The starting design was an antibody Fv set against a bacterial addiction module antidote protein of the HigA family, possibly a single domain of it. Its structure and every binding outcome below were computed, not measured.

Target: MPNNSMRPIHAGEILREEFLKPLGLSVATLAEFLGIVPDHVHDIISGRCGIIADTALRLAQYFGNSPRFWLELQNTYERQLTKTAHFK

Starting design, numbered sequentially along each chain: VH: QVHLQQSGAELLRPGTSVKMSCKASGYYIIYLNLGWTKQRPGHGLEWIGDIYASENKINYNEKFKGKATLTADKSSSTAYMQFSSLTSEDSAIYYCARLLLFMLVGVILIYWGQGTSVTVSS VL: DIILTQDELSNPVTSGESVSISCRSSKSVPKHKGNYILNWFLQRPGQSPQLLIYLGSKRASGVSDRFSGSGSGTDFTLEISRVKAEDVGVYYCQQSSPNGVTFGGGTKLEIK

This is the structural model for those sequences.
Amino acid sequence: MPNNSMRPIHAGEILREEFLKPLGLSVATLAEFLGIVPDHVHDIISGRCGIIADTALRLAQYFGNSPRFWLELQNTYERQLTKTAHFK
Amino acid sequence: QVHLQQSGAELLRPGTSVKMSCKASGYYIIYLNLGWTKQRPGHGLEWIGDIYASENKINYNEKFKGKATLTADKSSSTAYMQFSSLTSEDSAIYYCARLLLFMLVGVILIYWGQGTSVTVSS
Amino acid sequence: DIILTQDELSNPVTSGESVSISCRSSKSVPKHKGNYILNWFLQRPGQSPQLLIYLGSKRASGVSDRFSGSGSGTDFTLEISRVKAEDVGVYYCQQSSPNGVTFGGGTKLEIK
């Protein structure tokens, strides 16, 4: 059985590690594609802010995943943080 | 680093079926967003189709409709391709490759499994 | 279907030389936000293909700056500077469009 104690993973970490890093795609280039400022992309991939609906829509136009995919990644992360706090 | 581990070589008779697997070493559904290709000796690479498991979408090259069936099992982190009605033309190396889309149509195959060799003898 | 044609190299290449590999498309390759959907792969002997260049000119992670992609419309080029022994293999171009995904026939690079 898989270990259920895996740490919560922010959607921005998935964006960084599974999309940007394998392609060698820079923050600046992604920000240009999305039409948002580079600081916002930095905040997302560092985990300082979440992926909200507007950003999910823009990402969906580039990576072929629905906005729901990105929002569900973010929601799963937030639920896991709440679940951890609930048990404390 | 996520890896794609494909099933071992197959030796099969004409008219039979084969089901080959592609296992991702990680658990996120995006690791099952895959393109499948065929490589016959001396013929280069040929596109079979893709499974975009995160969106429950499957697309086939028209040439392989009815021949190939793509599936994925999220719980085992494994995708499958089944070929039916095998002929000698199906003898090839088959690859799965992690697929990223650009602007919904731009297929980018960022890393590939090691391949499954299929030999159809007659 | 979009047919991609790759020419053979006429001679093995001397180590340290530069080489150009061409890919010609039967129709204009799709362009989205300034990027042609045209990718390049290297398949070394006995290995799986490796992504080198995506979206016409962008190098994939870990790919040497000796590799560069260029071109537009129907004509695309992969340039390899200071060719090394590890560059031996077959180079494939690949496009995707609403009509489907196709690969070029491959260009074999050999070193004499």
């Amino acid at each position: 059985m898989p270990n259920n104690s895996m740490r919560p993973i922010h959607a921005g970490e998935i964006l960084r590690e599974e999309f940007l890093k394998p392609l060698g795609l820079s923050v600046a280039t992604l920000a240009e594609f999305l039409g948002i400022v580079p600081d916002h992309v930095h905040d997302i991939i560092s985990g300082r802010c979440g992926i909200i609906a507007d950003t999910a829509l823009r990402l969906a136009q580039y990576f072929g995943n629905s906005p729901r995919f990105w929002l569900e990644l973010q929601n799963t992360y937030e639920r896991q943080l709440t679940k951890t706090a609930h048990f404390k | 680093q996520v890896h794609l581990q494909q099933s071992g070589a197959e030796l099969l008779r004409p008219g039979t079926s084969v089901k080959m697997s592609c296992k991702a070493s990680g658990y996120y559904i995006i690791y099952l967003n895959l393109g499948w290709t065929k490589q016959r000796p001396g013929h280069g690479l040929e596109w079979i189709g893709d499974i975009y498991a995160s969106e429950n979408k499957i697309n086939y090259n028209e040439k392989f409709k009815g021949k190939a069936t793509l599936t994925a099992d999220k719980s085992s982190s494994t995708a499958y391709m089944q070929f039916s009605s095998l002929t000698s033309e199906d003898s090839a190396i088959y690859y799965c490759a992690r697929l990223l889309l650009f602007m919904l149509v731009g297929v980018i195959l960022i890393y590939w499994g090691q391949g499954t060799s299929v030999t159809v003898s007659s | 279907d979009i047919i991609l044609t790759q020419d053979e190299l006429s001679n093995p290449v001397t180590s340290g030389e530069s080489v150009s590999i061409s890919c010609r498309s039967s129709k204009s390759v799709p362009k989205h936000k300034g990027n042609y959907i045209l990718n390049w792969f290297l398949q070394r002997p006995g290995q799986s293909p490796q992504l080198l260049i995506y979206l016409g000119s962008k190098r994939a992670s870990g790919v040497s700056d000796r590799f560069s992609g260029s071109g537009s419309g129907t004509d695309f080029t992969l340039e390899i500077s200071r060719v090394k022994a590890e560059d031996v293999g077959v180079y494939y171009c690949q496009q995707s469009s609403p009509n489907g995904v196709t690969f070029g026939g491959g260009t074999k690079l050999e070193i004499k």

Heavy CDR-H3 lay across the target's helical residues Phe19, Leu23 and Tyr62, with heavy Arg98 forming a salt bridge to target Glu18. CDR-H1 met target Glu18 and Phe69, CDR-H2 followed the target's Gly64 to Ser66 loop, and the light chain reached target Lys21 to Leu23 and Phe33. This design was the first template, the best so far against which each step was judged.

The first step changed heavy Ile110 to Leu in CDR-H3, where Ile had grazed target Pro22 and Leu23. By the model, the variant was about as likely to bind. Leu packed against both residues, but the closer fit brought no evident advantage.

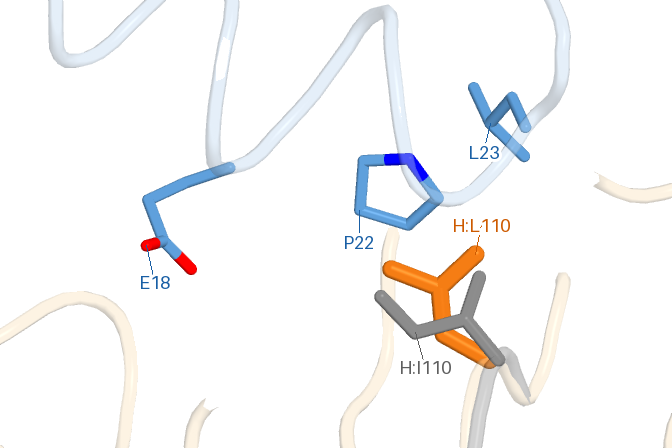
Heavy Ile110 to Leu near target Glu18, Pro22 and Leu23, with the old side chain gray, the new one orange and target residues blue. In every panel, a dashed line is a polar contact in that particular model; only those that persist from model to model count as bonds in the text.

Light Lys33, a CDR-L1 residue that brushed target Phe33, was changed to Arg. The predicted likelihood of binding held steady. Arg made no lasting contact, suggesting a peripheral position.

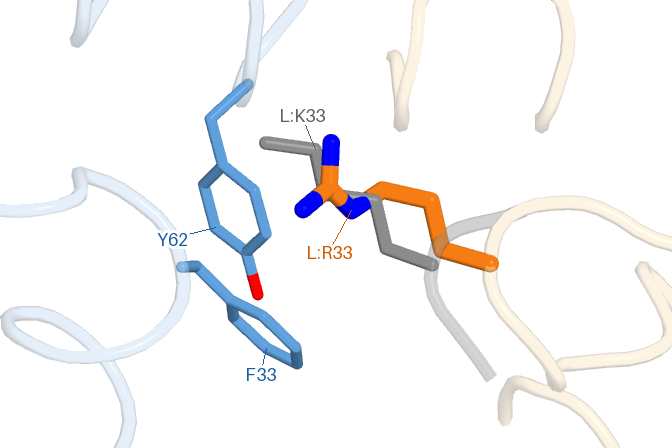
Light Lys33 to Arg near target Phe33 and Tyr62.

Light Tyr54 to Leu altered a framework residue that packed against target Leu23 and hydrogen-bonded to its backbone. The model found binding about equally likely. Leu kept the packing without the bond, while CDR-H1 traded contacts at target Glu18 and Phe19 for others at Ile9 and Glu13. The hydroxyl appeared dispensable.

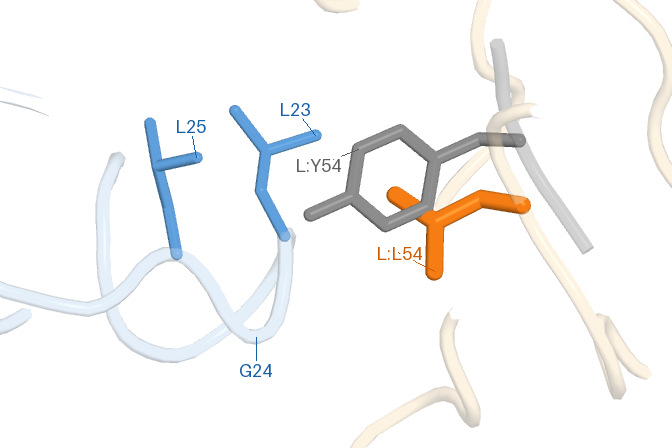
Light Tyr54 to Leu near target Leu23, Gly24 and Leu25.

The next step combined light Lys33 to Arg, Ala60 to Val and Ser97 to Gly. Lys33 had skimmed target Phe33, Ala60 in CDR-L2 had skimmed Leu23, and Ser97 in CDR-L3 had no stable contact. Predicted binding hardly moved. The new residues likewise touched the target faintly or not at all, which probably explained the tolerance.

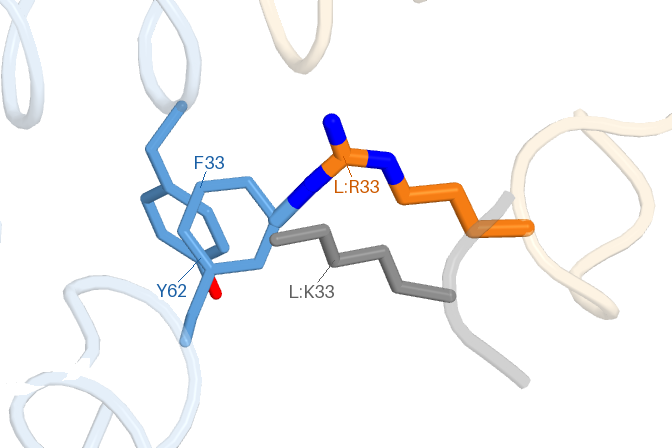
Light Lys33 to Arg beside target Phe33 and Tyr62.

Heavy Ile30 to Met, Leu101 to Phe and Phe102 to Val came together. Ile30 in CDR-H1 had packed against target Glu18, Phe19 and Phe69; in CDR-H3, Leu101 had grazed Tyr62 to Gly64 and Phe102 had rested on Tyr62. The variant was no more or less likely to bind, by the model. Met added target Ile14, Val added Phe63 and Phe101 remained marginal, while heavy Leu104 left Gly64. These nonpolar exchanges seemed roughly equivalent.

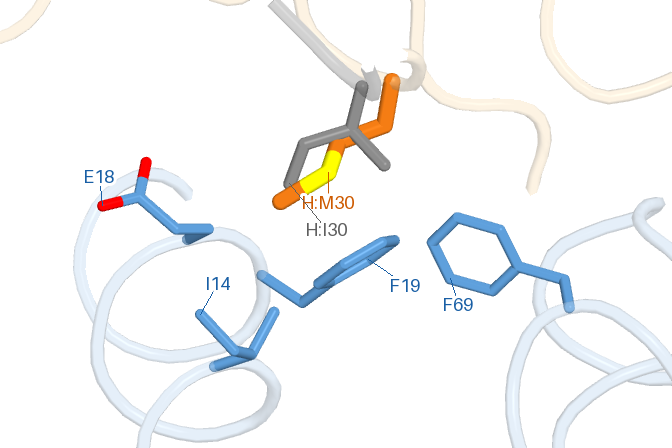
Heavy Ile30 to Met near target Ile14, Glu18, Phe19 and Phe69.

Heavy Tyr31 to Trp, Tyr52 to Lys and Leu101 to His followed. Tyr31 in CDR-H1 had hydrogen-bonded to target Glu18, Tyr52 in CDR-H2 had bonded to Asn65 and the Phe63 backbone, and Leu101 had only skirted that region. The modelled chance of binding stayed level. Trp packed on Glu18 without the bond, Lys lost contact and His settled against Gly64. Either the tyrosine bonds mattered little in this pose or other changes offset their loss.

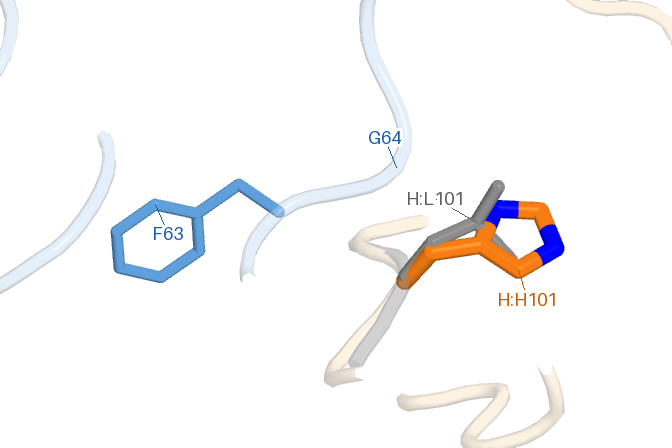
Heavy Leu101 to His near target Phe63 and Gly64.

Heavy Leu100 to Asp altered a CDR-H3 residue packed against target Phe19 and Leu23. The model judged this variant far less likely to bind, and the template was kept. No pose could be assigned with confidence. A carboxylate would probably shed water at great cost against this hydrophobic patch, and nearby target Glu18 might also repel it.

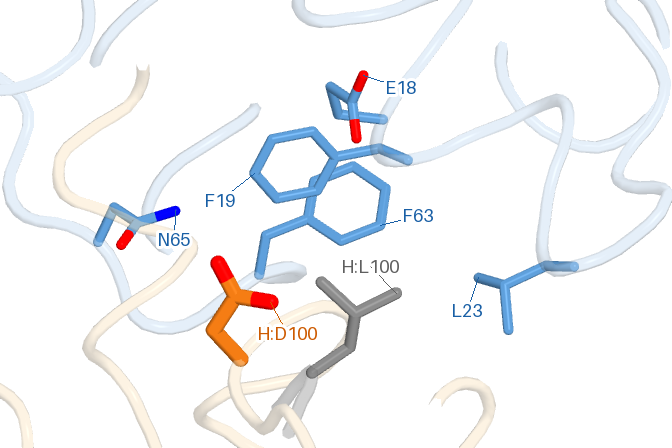
Heavy Leu100 to Asp, overlaid on the template's pose, with target Glu18, Phe19, Leu23, Phe63 and Asn65.

Heavy Glu55 to Gln was joined by light Tyr54 to Trp and Ser61 to Trp. Glu55 in CDR-H2 had hydrogen-bonded to the side chain and backbone of target Ser66, Tyr54 to the Leu23 backbone, and Ser61 in CDR-L2 to the Lys21 backbone. Binding became less likely in the model. Trp54 kept its bond and reached Leu25, but Trp61 only packed on Lys21 and Pro22, and Gln lost Ser66. Both heavy Tyr31 and Tyr52 also lost a hydrogen bond. These polar losses were a plausible cause, though no replacement was isolated.

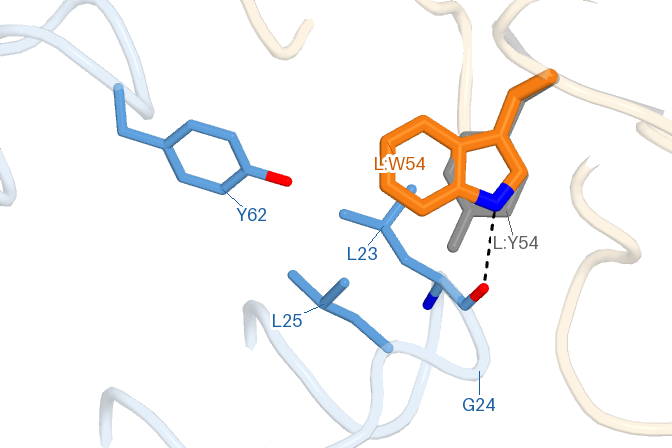
Light Tyr54 to Trp near target Leu23, Gly24, Leu25 and Tyr62.

Heavy Tyr52 to Trp accompanied two CDR-L2 replacements, light Lys58 to His and Arg59 to Lys. Tyr52 had bonded to target Phe63 and Asn65, while Lys58 had grazed Thr29 and Phe33, and Arg59 Leu23. The model saw little difference in the likelihood of binding. Trp retained only packing on Gly64 and the light residues stayed marginal, again suggesting that this pose could spare the Tyr52 bonds.

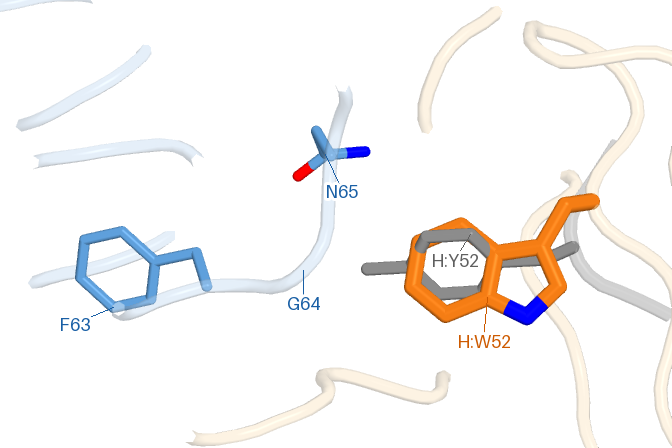
Heavy Tyr52 to Trp near target Phe63, Gly64 and Asn65.

Heavy Tyr52 to Phe, Glu55 to Ser and Phe102 to Gln changed the residues holding target Phe63 to Ser66 and packing on Tyr62. The result was less likely to bind, by the model. Phe52 and Ser55 had no stable contacts, and Gln left Tyr62. Releasing the loop and the aromatic ring together may have been too costly. Both steps that removed Glu55 fared poorly, although neither tested it alone.

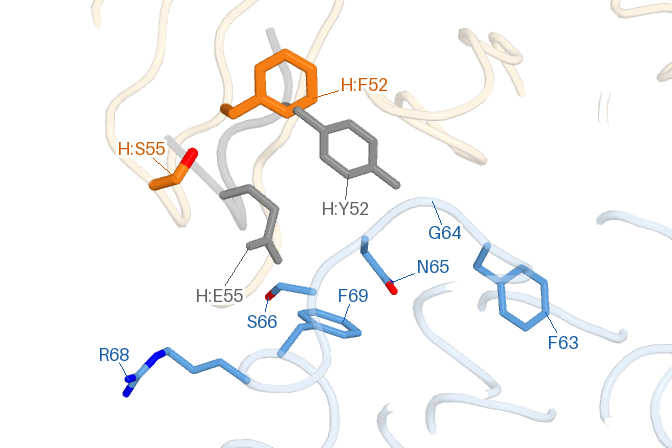
Heavy Glu55 to Ser and Tyr52 to Phe near target Phe63 to Ser66, Arg68 and Phe69.

Heavy Leu100 to Ile returned to the residue against target Phe19 and Leu23. The model rated this variant more likely to bind, and it became the template. Ile kept both contacts and added Phe63, while light Ser61 gained a backbone bond to Pro22 and heavy Tyr52 lost its packing on Gly64. Given the Asp result, the site appeared to want a hydrophobic side chain, with Ile's earlier branching fitting better.

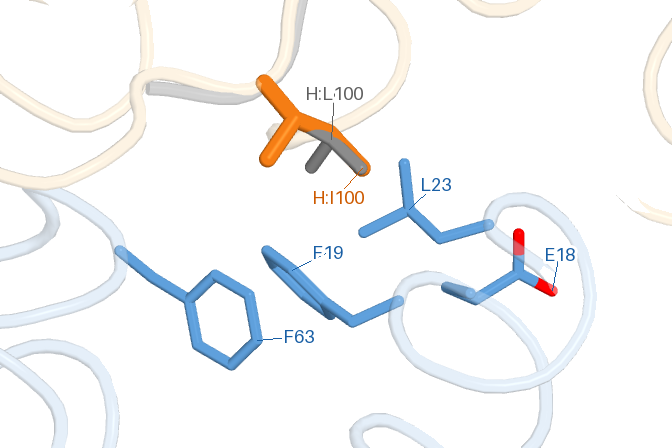
Heavy Leu100 to Ile near target Glu18, Phe19, Leu23 and Phe63.

On this template, heavy Tyr31 to Trp was tried alone, replacing a ring that packed on and hydrogen-bonded to target Glu18. Its predicted prospects of binding were about the same, so it was not retained. Trp packed on Glu18 and Phe69, perhaps trading the bond for aromatic contact of similar worth.

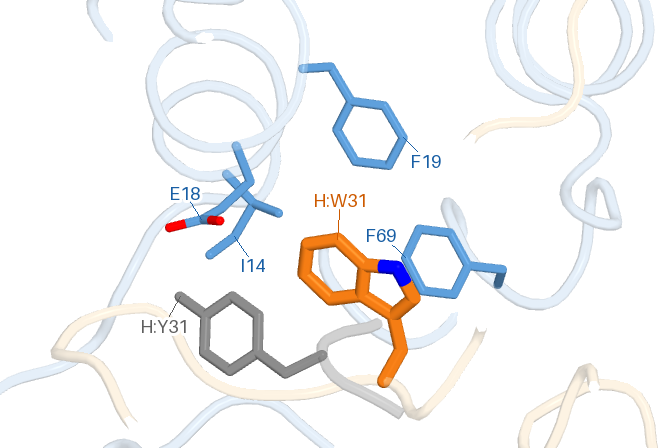
Heavy Tyr31 to Trp near target Ile14, Glu18, Phe19 and Phe69, with the earlier binder overlaid on the new pose.

Heavy Tyr31 to Trp was then combined with heavy Leu32 to Phe and Leu101 to Lys. Tyr31 had held target Glu18, Leu32 in CDR-H1 had no stable contact, and Leu101 had grazed Tyr62 to Gly64. By the model, this combination was more likely to bind, and all three replacements entered the template.

The pose shifted. Trp31 packed on target Phe69, heavy Ile30 lost its packing, and Phe32 stayed off the target. The Lys101 backbone bonded to those of target Phe63 and Gly64, while heavy Asn33 and Tyr52 bonded to the Gly64 and Ser66 backbones, respectively. Closer pairing with this loop probably helped. Trp31 alone had not sufficed, but the individual contributions could not be separated.

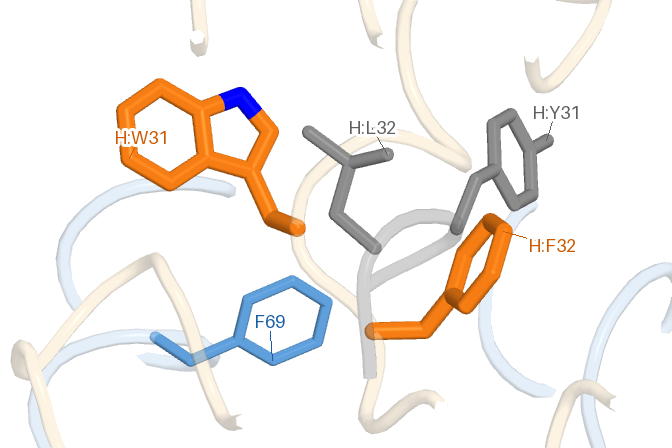
Heavy Tyr31 to Trp and Leu32 to Phe with target Phe69, the earlier binder overlaid on the new pose.

Heavy Phe102 to Leu and Ile108 to Val, both in CDR-H3, came with light Val101 to Pro in CDR-L3. Phe102 had packed on target Tyr62, Ile108 had brushed Leu23, and Val101 had no stable contact. The predicted likelihood of binding fell sharply. Leu packed on Tyr62 and Phe63, and heavy Met103 moved its backbone bond from Gln61 to Tyr62. These contacts did not explain the drop; proline may have strained CDR-L3.

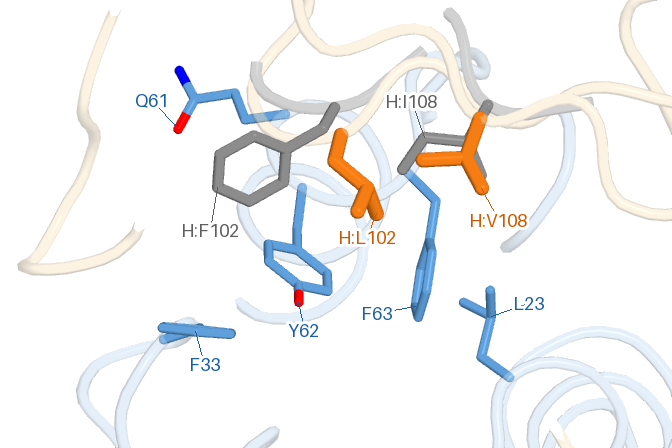
Heavy Phe102 to Leu and Ile108 to Val near target Leu23, Phe33 and Gln61 to Phe63.

Heavy Tyr52, now packed on target Asn65 and bonded to the Ser66 backbone, was changed to Phe alone. This left the design less likely to bind, by the model. Phe packed on Asn65 and Phe69 but could not make the bond, and heavy Asn33 lost its bond to Gly64. The hydroxyl thus seemed to matter in the shifted pose, although the earlier pose had tolerated Lys and Trp.

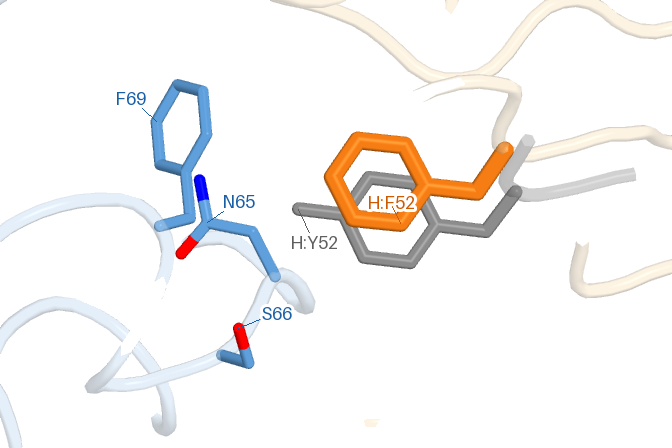
Heavy Tyr52 to Phe near target Asn65, Ser66 and Phe69.

Heavy Met103 to Leu was combined with heavy Ile110 to Leu and light Lys33 to Arg. Met103 in CDR-H3 had packed on target Phe33 and paired backbones with Gln61, Ile110 had packed on Leu23, and Lys33 had grazed Phe33. The model made binding far less likely. Leu103 kept the backbone bond, but neither it nor Arg33 held Phe33, while Leu110 added Pro22. Losing methionine's reach was the leading suspect, since the other replacements had been neutral, albeit on the first template.

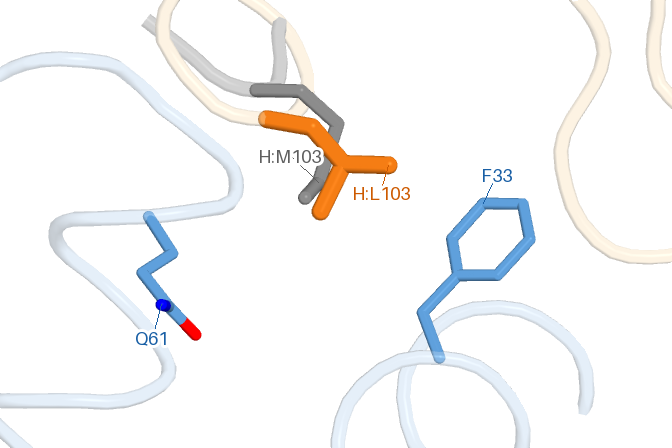
Heavy Met103 to Leu near target Phe33 and Gln61.

Heavy Tyr52 to Phe and Ile110 to Leu were tried with light Gly100 to Pro. The heavy residues had held target Asn65, Ser66 and Leu23, whereas Gly100 in CDR-L3 had no stable contact. This variant was much less likely to bind in the model. Despite some new packing, the bonds from heavy positions 52, 33 and 101 to target Ser66, Gly64 and Phe63, respectively, disappeared, and heavy Trp31 left Phe69. The decline exceeded that of Phe52 alone, possibly because proline restricted a backbone that needed glycine's flexibility.

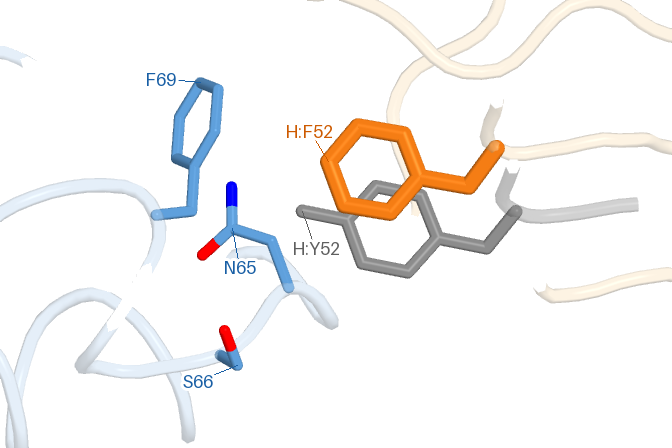
Heavy Tyr52 to Phe beside target Asn65, Ser66 and Phe69.

Heavy Lys101 to Arg and Ile110 to Leu accompanied light Ala60 to Val. Lys101 had paired backbones with target Phe63 and Gly64, Ile110 had packed on Leu23, and Ala60 had skimmed Pro22 to Gly24. The modelled likelihood of binding was essentially unchanged. Arg kept the Gly64 bond, Leu kept Leu23 and Val stayed peripheral. Heavy Met103 left target Phe33, but heavy Phe102 took it up, perhaps compensating.

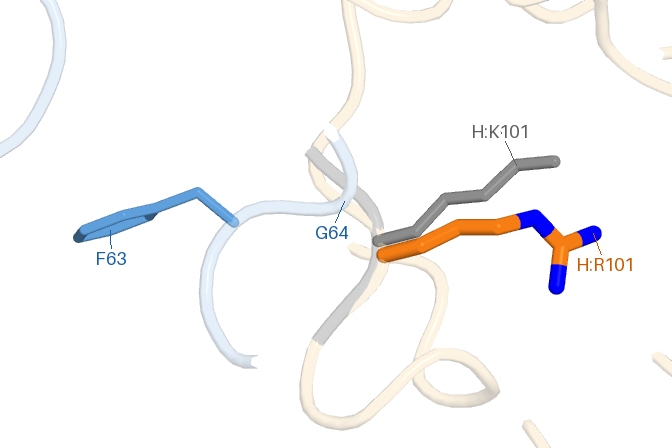
Heavy Lys101 to Arg near target Phe63 and Gly64.

The best design carried heavy Tyr31 to Trp, Leu32 to Phe, Leu100 to Ile and Leu101 to Lys. By the model, it was far more likely to bind than the starting design, and its interface was predicted with confidence.

Best design: VH: QVHLQQSGAELLRPGTSVKMSCKASGYYIIWFNLGWTKQRPGHGLEWIGDIYASENKINYNEKFKGKATLTADKSSSTAYMQFSSLTSEDSAIYYCARLIKFMLVGVILIYWGQGTSVTVSS VL: DIILTQDELSNPVTSGESVSISCRSSKSVPKHKGNYILNWFLQRPGQSPQLLIYLGSKRASGVSDRFSGSGSGTDFTLEISRVKAEDVGVYYCQQSSPNGVTFGGGTKLEIK

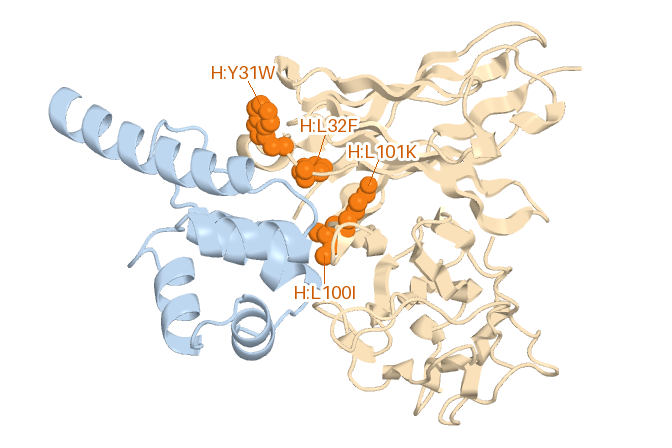
The final complex, with the target pale blue, the binder pale orange and side chains differing from the start as orange spheres.

The predictions favored a branched hydrophobic residue at heavy 100 against target Phe19 and Phe63, with Ile ahead of Leu and Asp strongly disfavored. They also favored hydrogen bonding along target Phe63 to Ser66, supplied by the heavy 101 backbone, heavy Asn33, the heavy Tyr52 hydroxyl and, less certainly, heavy Glu55. Around these lay nonpolar packing by heavy Trp31 on target Phe69, Phe102 on Tyr62, Met103 on Phe33 and Ile110 on Leu23. Light Tyr54 and Ser61 held the target backbone from Lys21 to Leu23, and heavy Arg98, never varied, kept its salt bridge to Glu18.

Conservative replacements at the light-chain fringe made little predicted difference. The clearest things to avoid were an acidic residue at heavy 100 and loss of the heavy Tyr52 hydroxyl in the final pose. Replacing heavy Glu55 or Met103 and placing proline in CDR-L3 also looked unfavorable, though only in combination with other replacements.